The binder covers a mostly helical patch of Hydrophobic surface binding protein A from Leotiomycetes, where leucines lie among threonines and serines. It is a nanobody, numbered sequentially along its chain rather than by an antibody scheme. Every structure and outcome here is computed, and nothing is measured in a laboratory.

Target: MIQIKSIITAVLGLTVATCTPIVQRSAATVLTDLATIGTDLSTLTTAVQSYAGGLTDALVIATDETTLDTAINQATTDATAATSFSASDSTSVVAAVASLAPKITTGLSALASKESLFAASGLDSLVLSLLQTLQTDTDALGAALQAKAQSTDVATLKSYQTQIDAGFASVIAVY

Starting binder: QVQLQESGGGLVQAGGSLRLSCAASGNSRGLPLMGWYRQAPGKEREFVAAISIGGITEYADSVKGRFTISRDNAKNTVYLQMNSLKPEDTAVYYCASWAFRYWGQGTQVTVSS

Co-folded model of the target and the binder:
Amino acid sequence: MIQIKSIITAVLGLTVATCTPIVQRSAATVLTDLATIGTDLSTLTTAVQSYAGGLTDALVIATDETTLDTAINQATTDATAATSFSASDSTSVVAAVASLAPKITTGLSALASKESLFAASGLDSLVLSLLQTLQTDTDALGAALQAKAQSTDVATLKSYQTQIDAGFASVIAVY
Amino acid sequence: QVQLQESGGGLVQAGGSLRLSCAASGNSRGLPLMGWYRQAPGKEREFVAAISIGGITEYADSVKGRFTISRDNAKNTVYLQMNSLKPEDTAVYYCASWAFRYWGQGTQVTVSS
């Protein structure tokens, strides 16, 4: 995903060592992306918890979902472009996922508890679509992280993915 | 991705009527919530009306009783019937769906006195 044109000046008979940016991501970038997901997830969860019905507040919720989904997809892109994580970076990624898991559970519980309000506004199919999109893209992120993590961390990451998928399935069934 | 195309704008005298259309195309999974927003010069974009796939509607106070939103789900099209138009309704009207992820290009409505 590099769009940065090489900044090569014709002034030099030698090519100034402007490395054309190779799209390669570090674990630090992935960790920043996971923190952004946490922030966006909290914003969405708060909006859902405050939802009392109506279409206008549902548009805010859908906007917050789009922001969260964009952050998830950015993290997947960056993890896919990263080299395999060092042992310490892999540990940090597992810790970040562990921190996200209860936030995801809280958000999913909020959506489940609000189903009757969404249904009264004719919006069950909206929420179902949001959940299915987030489930798909969260699974893609989980797979990308597992592909780069230390082999000793893969089982732990897979365990979180299974937990999160069970949460998605439970809430999707309510809708 | 969904693409939204507005039509039906134009110049109309105060007290007149216009009907806006917003046709959706592309990779939609049905459009559970669609709406209309408008932006007058120098002002922020403001909500006008919204409609759910099940036909539940909501309107801004400034247009209640004068505007009616409707949809034809078979055509993936949303309509805004605007009656008793006032100069204050002059704006570019935008169709929107799914969390502002999809916006049309806008259609100009000009209400002359």

Each design is compared with the template, the best binder so far.

## Design 1

Problem: Does Leu33→Lys/Ile51→Thr/Ile53→Thr leave predicted affinity intact?

Solution: No, predicted affinity drops, and the variant finds no reliable docking position. In the template, Leu33 of CDR1 rests against target Leu55, Leu59 and Leu123, while both CDR2 isoleucines only graze the target. A charge among those leucines is the likeliest problem.

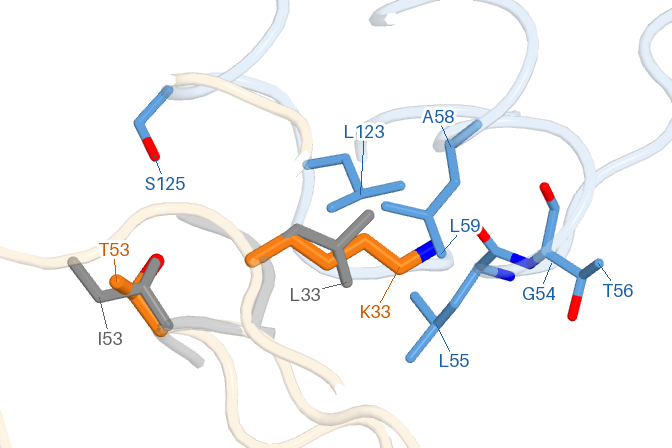
Leu33→Lys/Ile53→Thr overlaid on the template's pose near target Leu55, Leu59 and Leu123, with old side chains gray, new ones orange and target residues blue. Here and below, any dashes link polar atoms that lie close in one sampled model; only those that persist from model to model count as bonds in the text.

## Design 2

Problem: Is Pro32→Tyr/Ser52→Asn/Trp98→Asn predicted to be deleterious to binding?

Solution: No, it is predicted to be highly advantageous. Tyr32 keeps proline's contacts with target Ser125 and Leu126 and extends to Ser129. In CDR2, Asn52 replaces glancing contacts with packing on target Leu55 and a hydrogen bond to the Ser121 backbone. In CDR3, Asn98 meets target Leu126, whereas tryptophan lay on Ser129 and Leu130. Binder Arg101 loses its salt bridge to target Asp69, but the new fit apparently outweighs that. All three changes enter the template and share the credit.

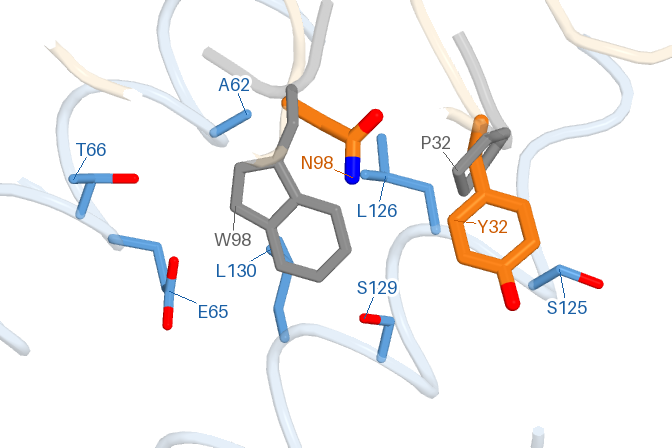
Trp98→Asn/Pro32→Tyr beside target Ser125, Leu126, Ser129 and Leu130.

## Design 3

Problem: Might Ile53→Ser/Gly54→Glu be expected to bind more poorly?

Solution: Yes, poorer binding is expected. Position 53 makes no lasting contact either way, and Glu54 newly reaches target Gly122. Binder Asn52 gains a hydrogen bond to that glycine's backbone but leaves target Leu55. These mixed shifts do not clearly explain the decline.

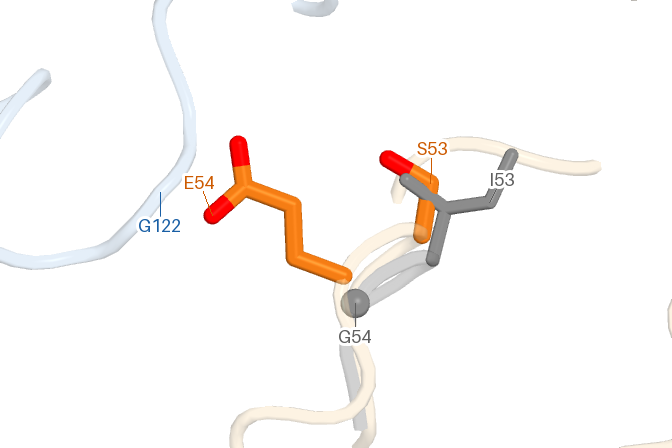
Gly54→Glu/Ile53→Ser near target Gly122.

## Design 4

Problem: Assess whether Tyr32→Ser/Thr57→Lys/Arg101→Lys damages predicted binding.

Solution: It does; predicted binding suffers badly. Ser32 only brushes the target helix that tyrosine covered. Arg101 packs against target Thr66 and Thr67 and hydrogen-bonds to the latter, but lysine keeps only Thr66. Position 57 stays peripheral, so lost reach at 32 and 101 is the probable cause.

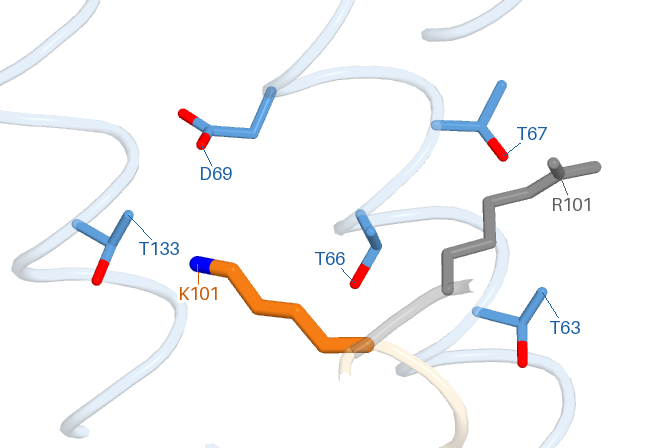
Arg101→Lys beside target Thr63, Thr66 and Thr67.

## Design 5

Problem: Tag the prediction for Arg29→Gly/Glu58→Lys as better, worse or tie.

Solution: Worse, by a wide margin, with no dependable pose. Arg29 in CDR1 hardly meets the target, but Glu58 in CDR2 hydrogen-bonds to the backbone of target Leu55 and Thr56 and to the Thr56 side chain. Lysine cannot accept hydrogen bonds as a carboxylate does, which may account for the loss.

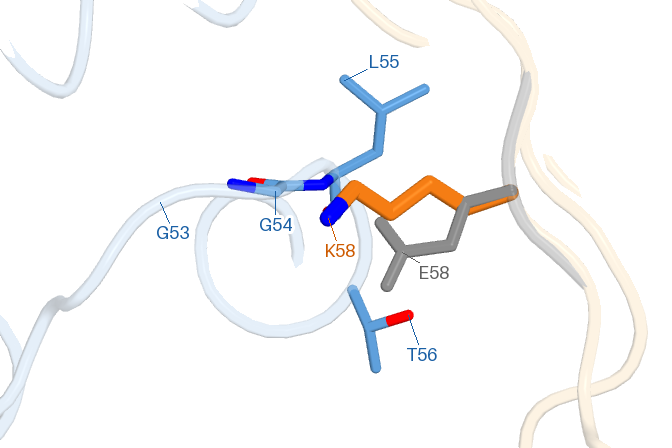
Glu58→Lys overlaid on the template's pose near target Gly54, Leu55 and Thr56.

## Design 6

Problem: Can Asn52→Thr/Ile56→Thr out-bind the template in the prediction?

Solution: No, it is predicted to fall far short, and its placement is uncertain. Both original residues engage target Ser121, Asn52 through a backbone hydrogen bond and Ile56 through packing. The shorter threonines may fail to secure this edge.

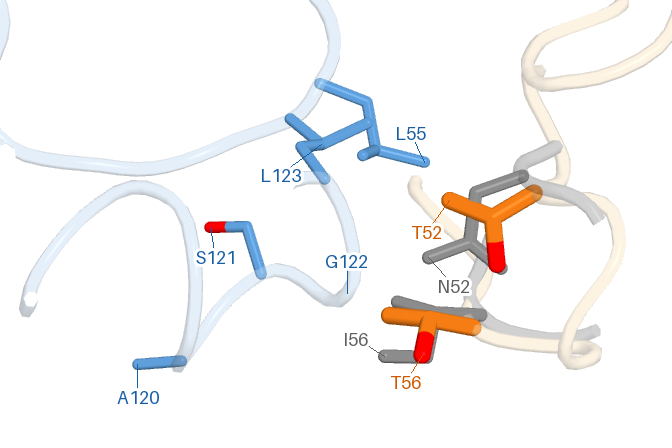
Asn52→Thr/Ile56→Thr near target Leu55 and Ser121.

## Design 7

Problem: Does Asn52→Ser/Arg101→Asp preserve predicted affinity?

Solution: No, predicted affinity drops sharply. Ser52 still bonds to the target Ser121 backbone, though it packs on Leu123 instead of Leu55. Asp101 merely grazes target Thr66 and loses Thr67, suggesting that a short acid suits this spot poorly. Binder Phe47 and Asn98 also lose their packing.

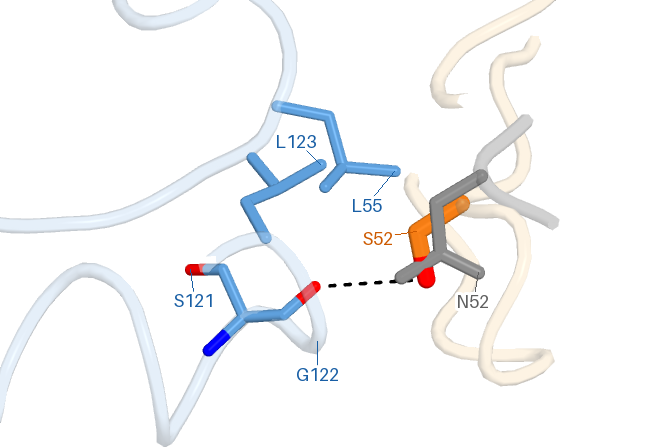
Asn52→Ser among target Leu55, Ser121 and Leu123.

## Design 8

Problem: Is Tyr32→Phe/Arg101→Tyr deleterious to modelled binding?

Solution: Yes, it is predicted to be deleterious. Phe32 holds target Ser125 and Leu126 but misses Ser129, hinting that tyrosine's hydroxyl adds useful reach. Tyr101 lies on target Thr63 and Thr66, giving up the Thr67 hydrogen bond. Either change could be responsible.

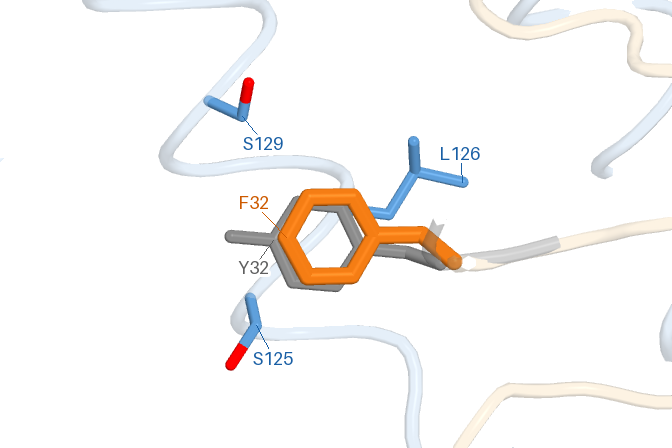
Tyr32→Phe beside target Ser125, Leu126 and Ser129.

## Design 9

Problem: Might Tyr32→Trp/Ala50→Leu/Arg101→Lys be expected to bind less well?

Solution: Yes, much poorer binding is expected. Trp32 also misses target Ser129, and Lys101 has no stable contact. Leu50 in CDR2 extends alanine's contact with target Leu55 to Thr56 and Leu59, but binder Leu33 leaves target Ala58 and binder Phe47 leaves target Thr56. The added bulk may displace its neighbours.

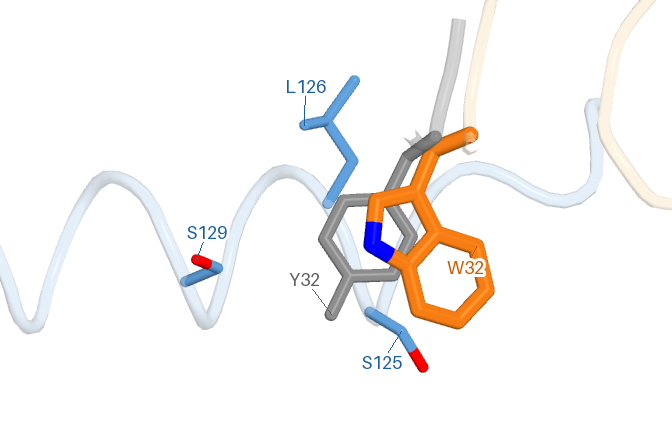
Tyr32→Trp beside target Ser125, Leu126 and Ser129.

## Design 10

Problem: Assess whether Tyr32→Asp/Leu33→Thr harms predicted binding.

Solution: It does; predicted binding suffers greatly, and no trustworthy pose emerges. The template's Leu33 bridges two target helices, touching Leu55, Ala58 and Leu59 on one and Leu123 and Leu126 on the other. Smaller, polar residues at 32 and 33 probably leave this greasy surface poorly covered.

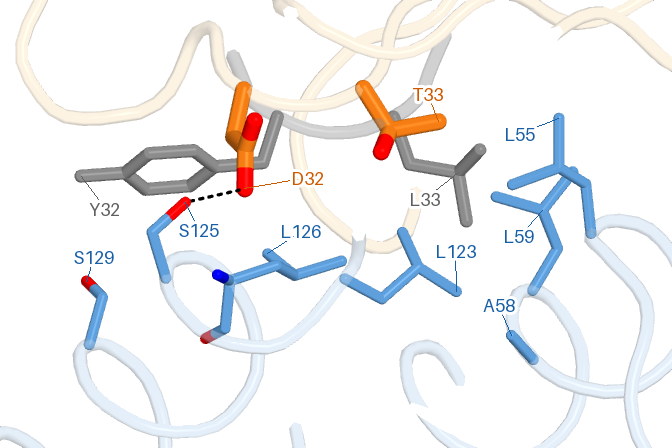
Leu33→Thr/Tyr32→Asp near target Leu55, Leu59, Leu123 and Leu126.

## Design 11

Problem: Is Leu33→Val/Glu58→Asn predicted to be better, worse or a tie?

Solution: Much worse, and the model cannot place it confidently. Valine is hydrophobic but may be too short to span the target's leucines. Asparagine, shorter than glutamate and uncharged, may not sustain the bonds to target Leu55 and Thr56.

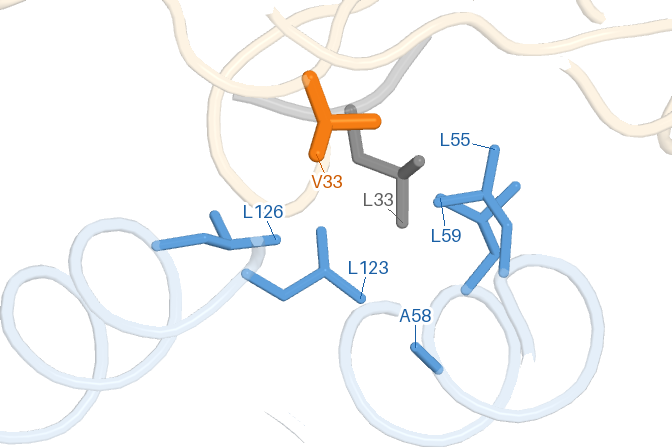
Leu33→Val among target Leu55, Ala58, Leu59, Leu123 and Leu126.

## Design 12

Problem: Can Gly54→Glu/Ala99→Ser/Phe100→Leu be expected to out-bind the template?

Solution: Yes, it is predicted to bind better. None of the old residues holds a lasting contact. Now Leu100 in CDR3 packs against target Leu59 and Thr63, and its backbone hydrogen-bonds to Thr63. Ser99 brushes the same helix, and Glu54 meets target Gly122. Since Glu54 also appears in the losing Design 3, the CDR3 changes are the likelier source of the gain. All three join the template.

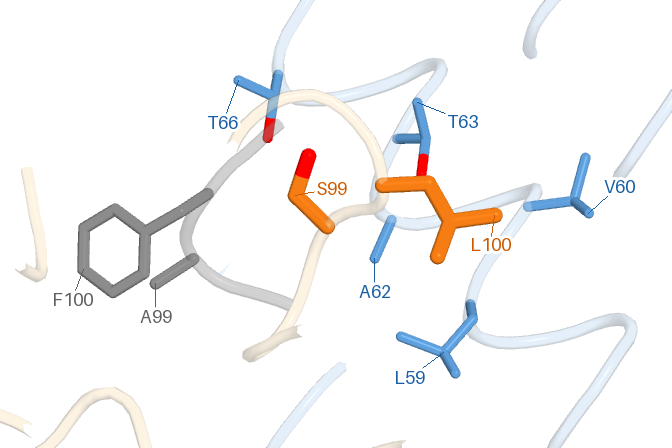
Phe100→Leu/Ala99→Ser near target Leu59, Ala62 and Thr63, with the old binder overlaid on the new pose.

## Design 13

Problem: Does Ile56→Val/Leu100→Phe/Arg101→Pro leave modelled affinity intact?

Solution: No, modelled affinity drops. Val56 loses target Ser121, Phe100 gives up leucine's packing and backbone bond, and Pro101 only skims target Thr63. Proline restricts the backbone and may hinder CDR3 from settling along the helix.

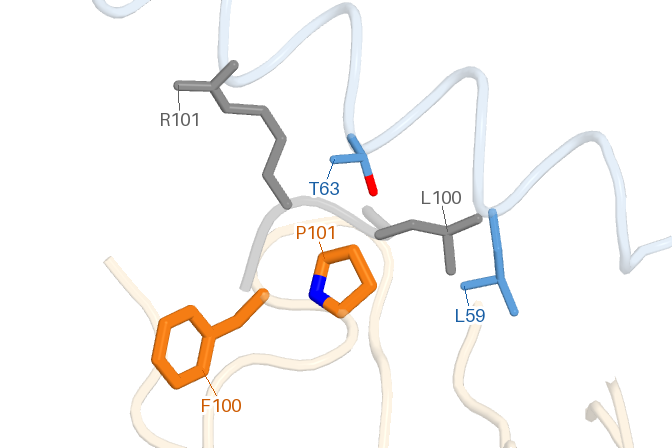
Arg101→Pro/Leu100→Phe near target Leu59 and Thr63, with the old binder overlaid on the new pose.

## Design 14

Problem: Is Tyr32→Ser/Leu33→Ile/Glu54→Gln predicted to be deleterious?

Solution: Yes, predicted binding weakens. Ser32 retains only target Leu126, and Gln54 loosens from target Gly122. Ile33 keeps most of leucine's partners but misses target Leu55, suggesting that branching matters even at equal size.

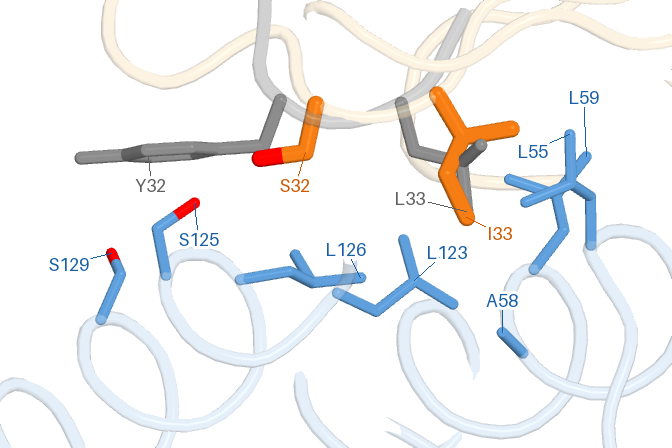
Leu33→Ile/Tyr32→Ser near target Leu55, Leu59, Leu126 and Ser129.

## Design 15

Problem: Might Gly35→Pro/Arg101→Met be expected to bind more poorly?

Solution: No, it is expected to bind better. Pro35, at the end of CDR1, packs against target Leu59, which glycine did not engage, while binder Tyr37 withdraws from it. Met101 keeps target Thr63 and Thr66 but drops the Thr67 hydrogen bond, and binder Glu58 loses its bond to the target Thr56 backbone. Better nonpolar packing may compensate, though neither change is tested alone. Both are carried into the template.

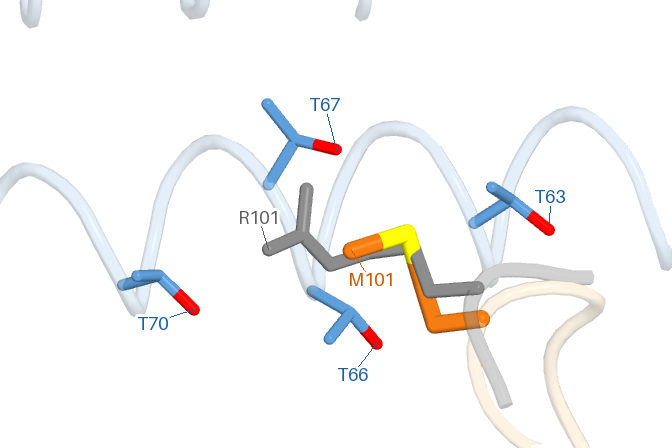
Arg101→Met beside target Thr63, Thr66 and Thr67.

## Design 16

Problem: Assess whether Tyr32→Phe/Leu33→Trp damages modelled binding.

Solution: It does; modelled binding suffers severely, leaving no credible pose. Tryptophan is probably too bulky for Leu33's place between the target helices, and phenylalanine removes the hydroxyl at 32.

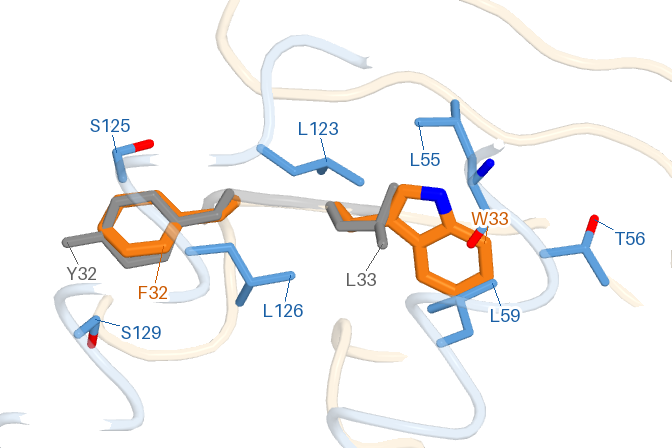
Leu33→Trp/Tyr32→Phe overlaid on the template's pose near target Leu55, Leu59, Leu123 and Leu126.

## Design 17

Problem: Tag the prediction for Gly30→Ser/Ile53→Asn/Glu54→Gly as better, worse or tie.

Solution: Tie. Position 30 in CDR1 stays clear of the target, position 53 trades a faint touch on target Ser125 for one on Gly122, and binder Gly54 gives up glutamate's packing on target Gly122. These rim positions seem to contribute little, and the template stands.

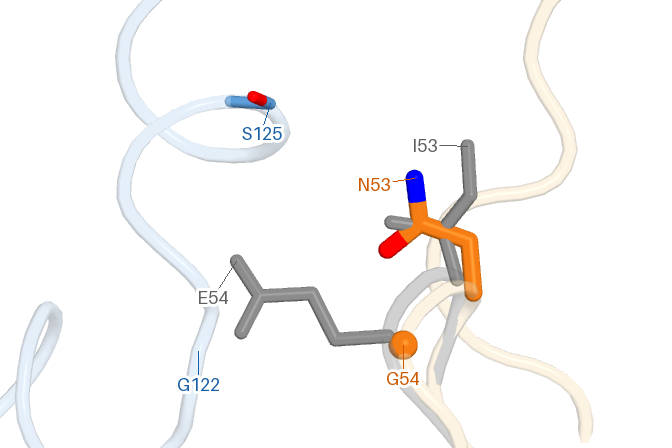
Ile53→Asn/Glu54→Gly near target Gly122 and Ser125.

## What the target wants

The best binder is Design 15, which also carries the changes of Designs 2 and 12. Its interface is confidently modelled, and it is predicted to bind far better than the starting nanobody.

Final binder: QVQLQESGGGLVQAGGSLRLSCAASGNSRGLYLMPWYRQAPGKEREFVAAINIEGITEYADSVKGRFTISRDNAKNTVYLQMNSLKPEDTAVYYCASNSLMYWGQGTQVTVSS

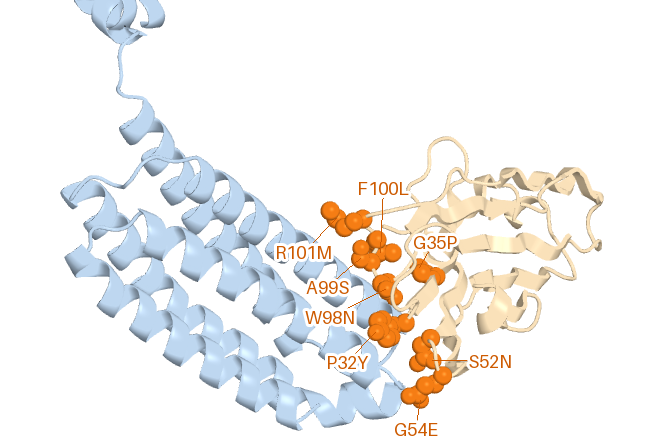
The final complex, with the target pale blue, the binder pale orange and side chains that differ from the start as orange spheres.

Because changes always come in groups, each preference is an inference. At the centre, the predictions favor nonpolar side chains of modest size: binder Leu33 between the target's leucines, Ala50 on target Leu55, and Pro35 and Leu100 on target Leu59. Around them, they favor Tyr32 reaching target Ser129, Met101 along target Thr63 and Thr66, and Ile56 against target Ser121. The favored polar anchors are Asn52, bonding to the backbone of target Ser121 and Gly122, and Glu58, bonding to target Leu55 and Thr56.

The predictions argue against any of the replacements tried at binder positions 32 and 33, extra bulk at 50, shorter side chains at 52 and 56, loss of the acid at 58, and lysine, aspartate, tyrosine or proline at 101. Positions 30, 53 and 54 look more forgiving, at least in the final design.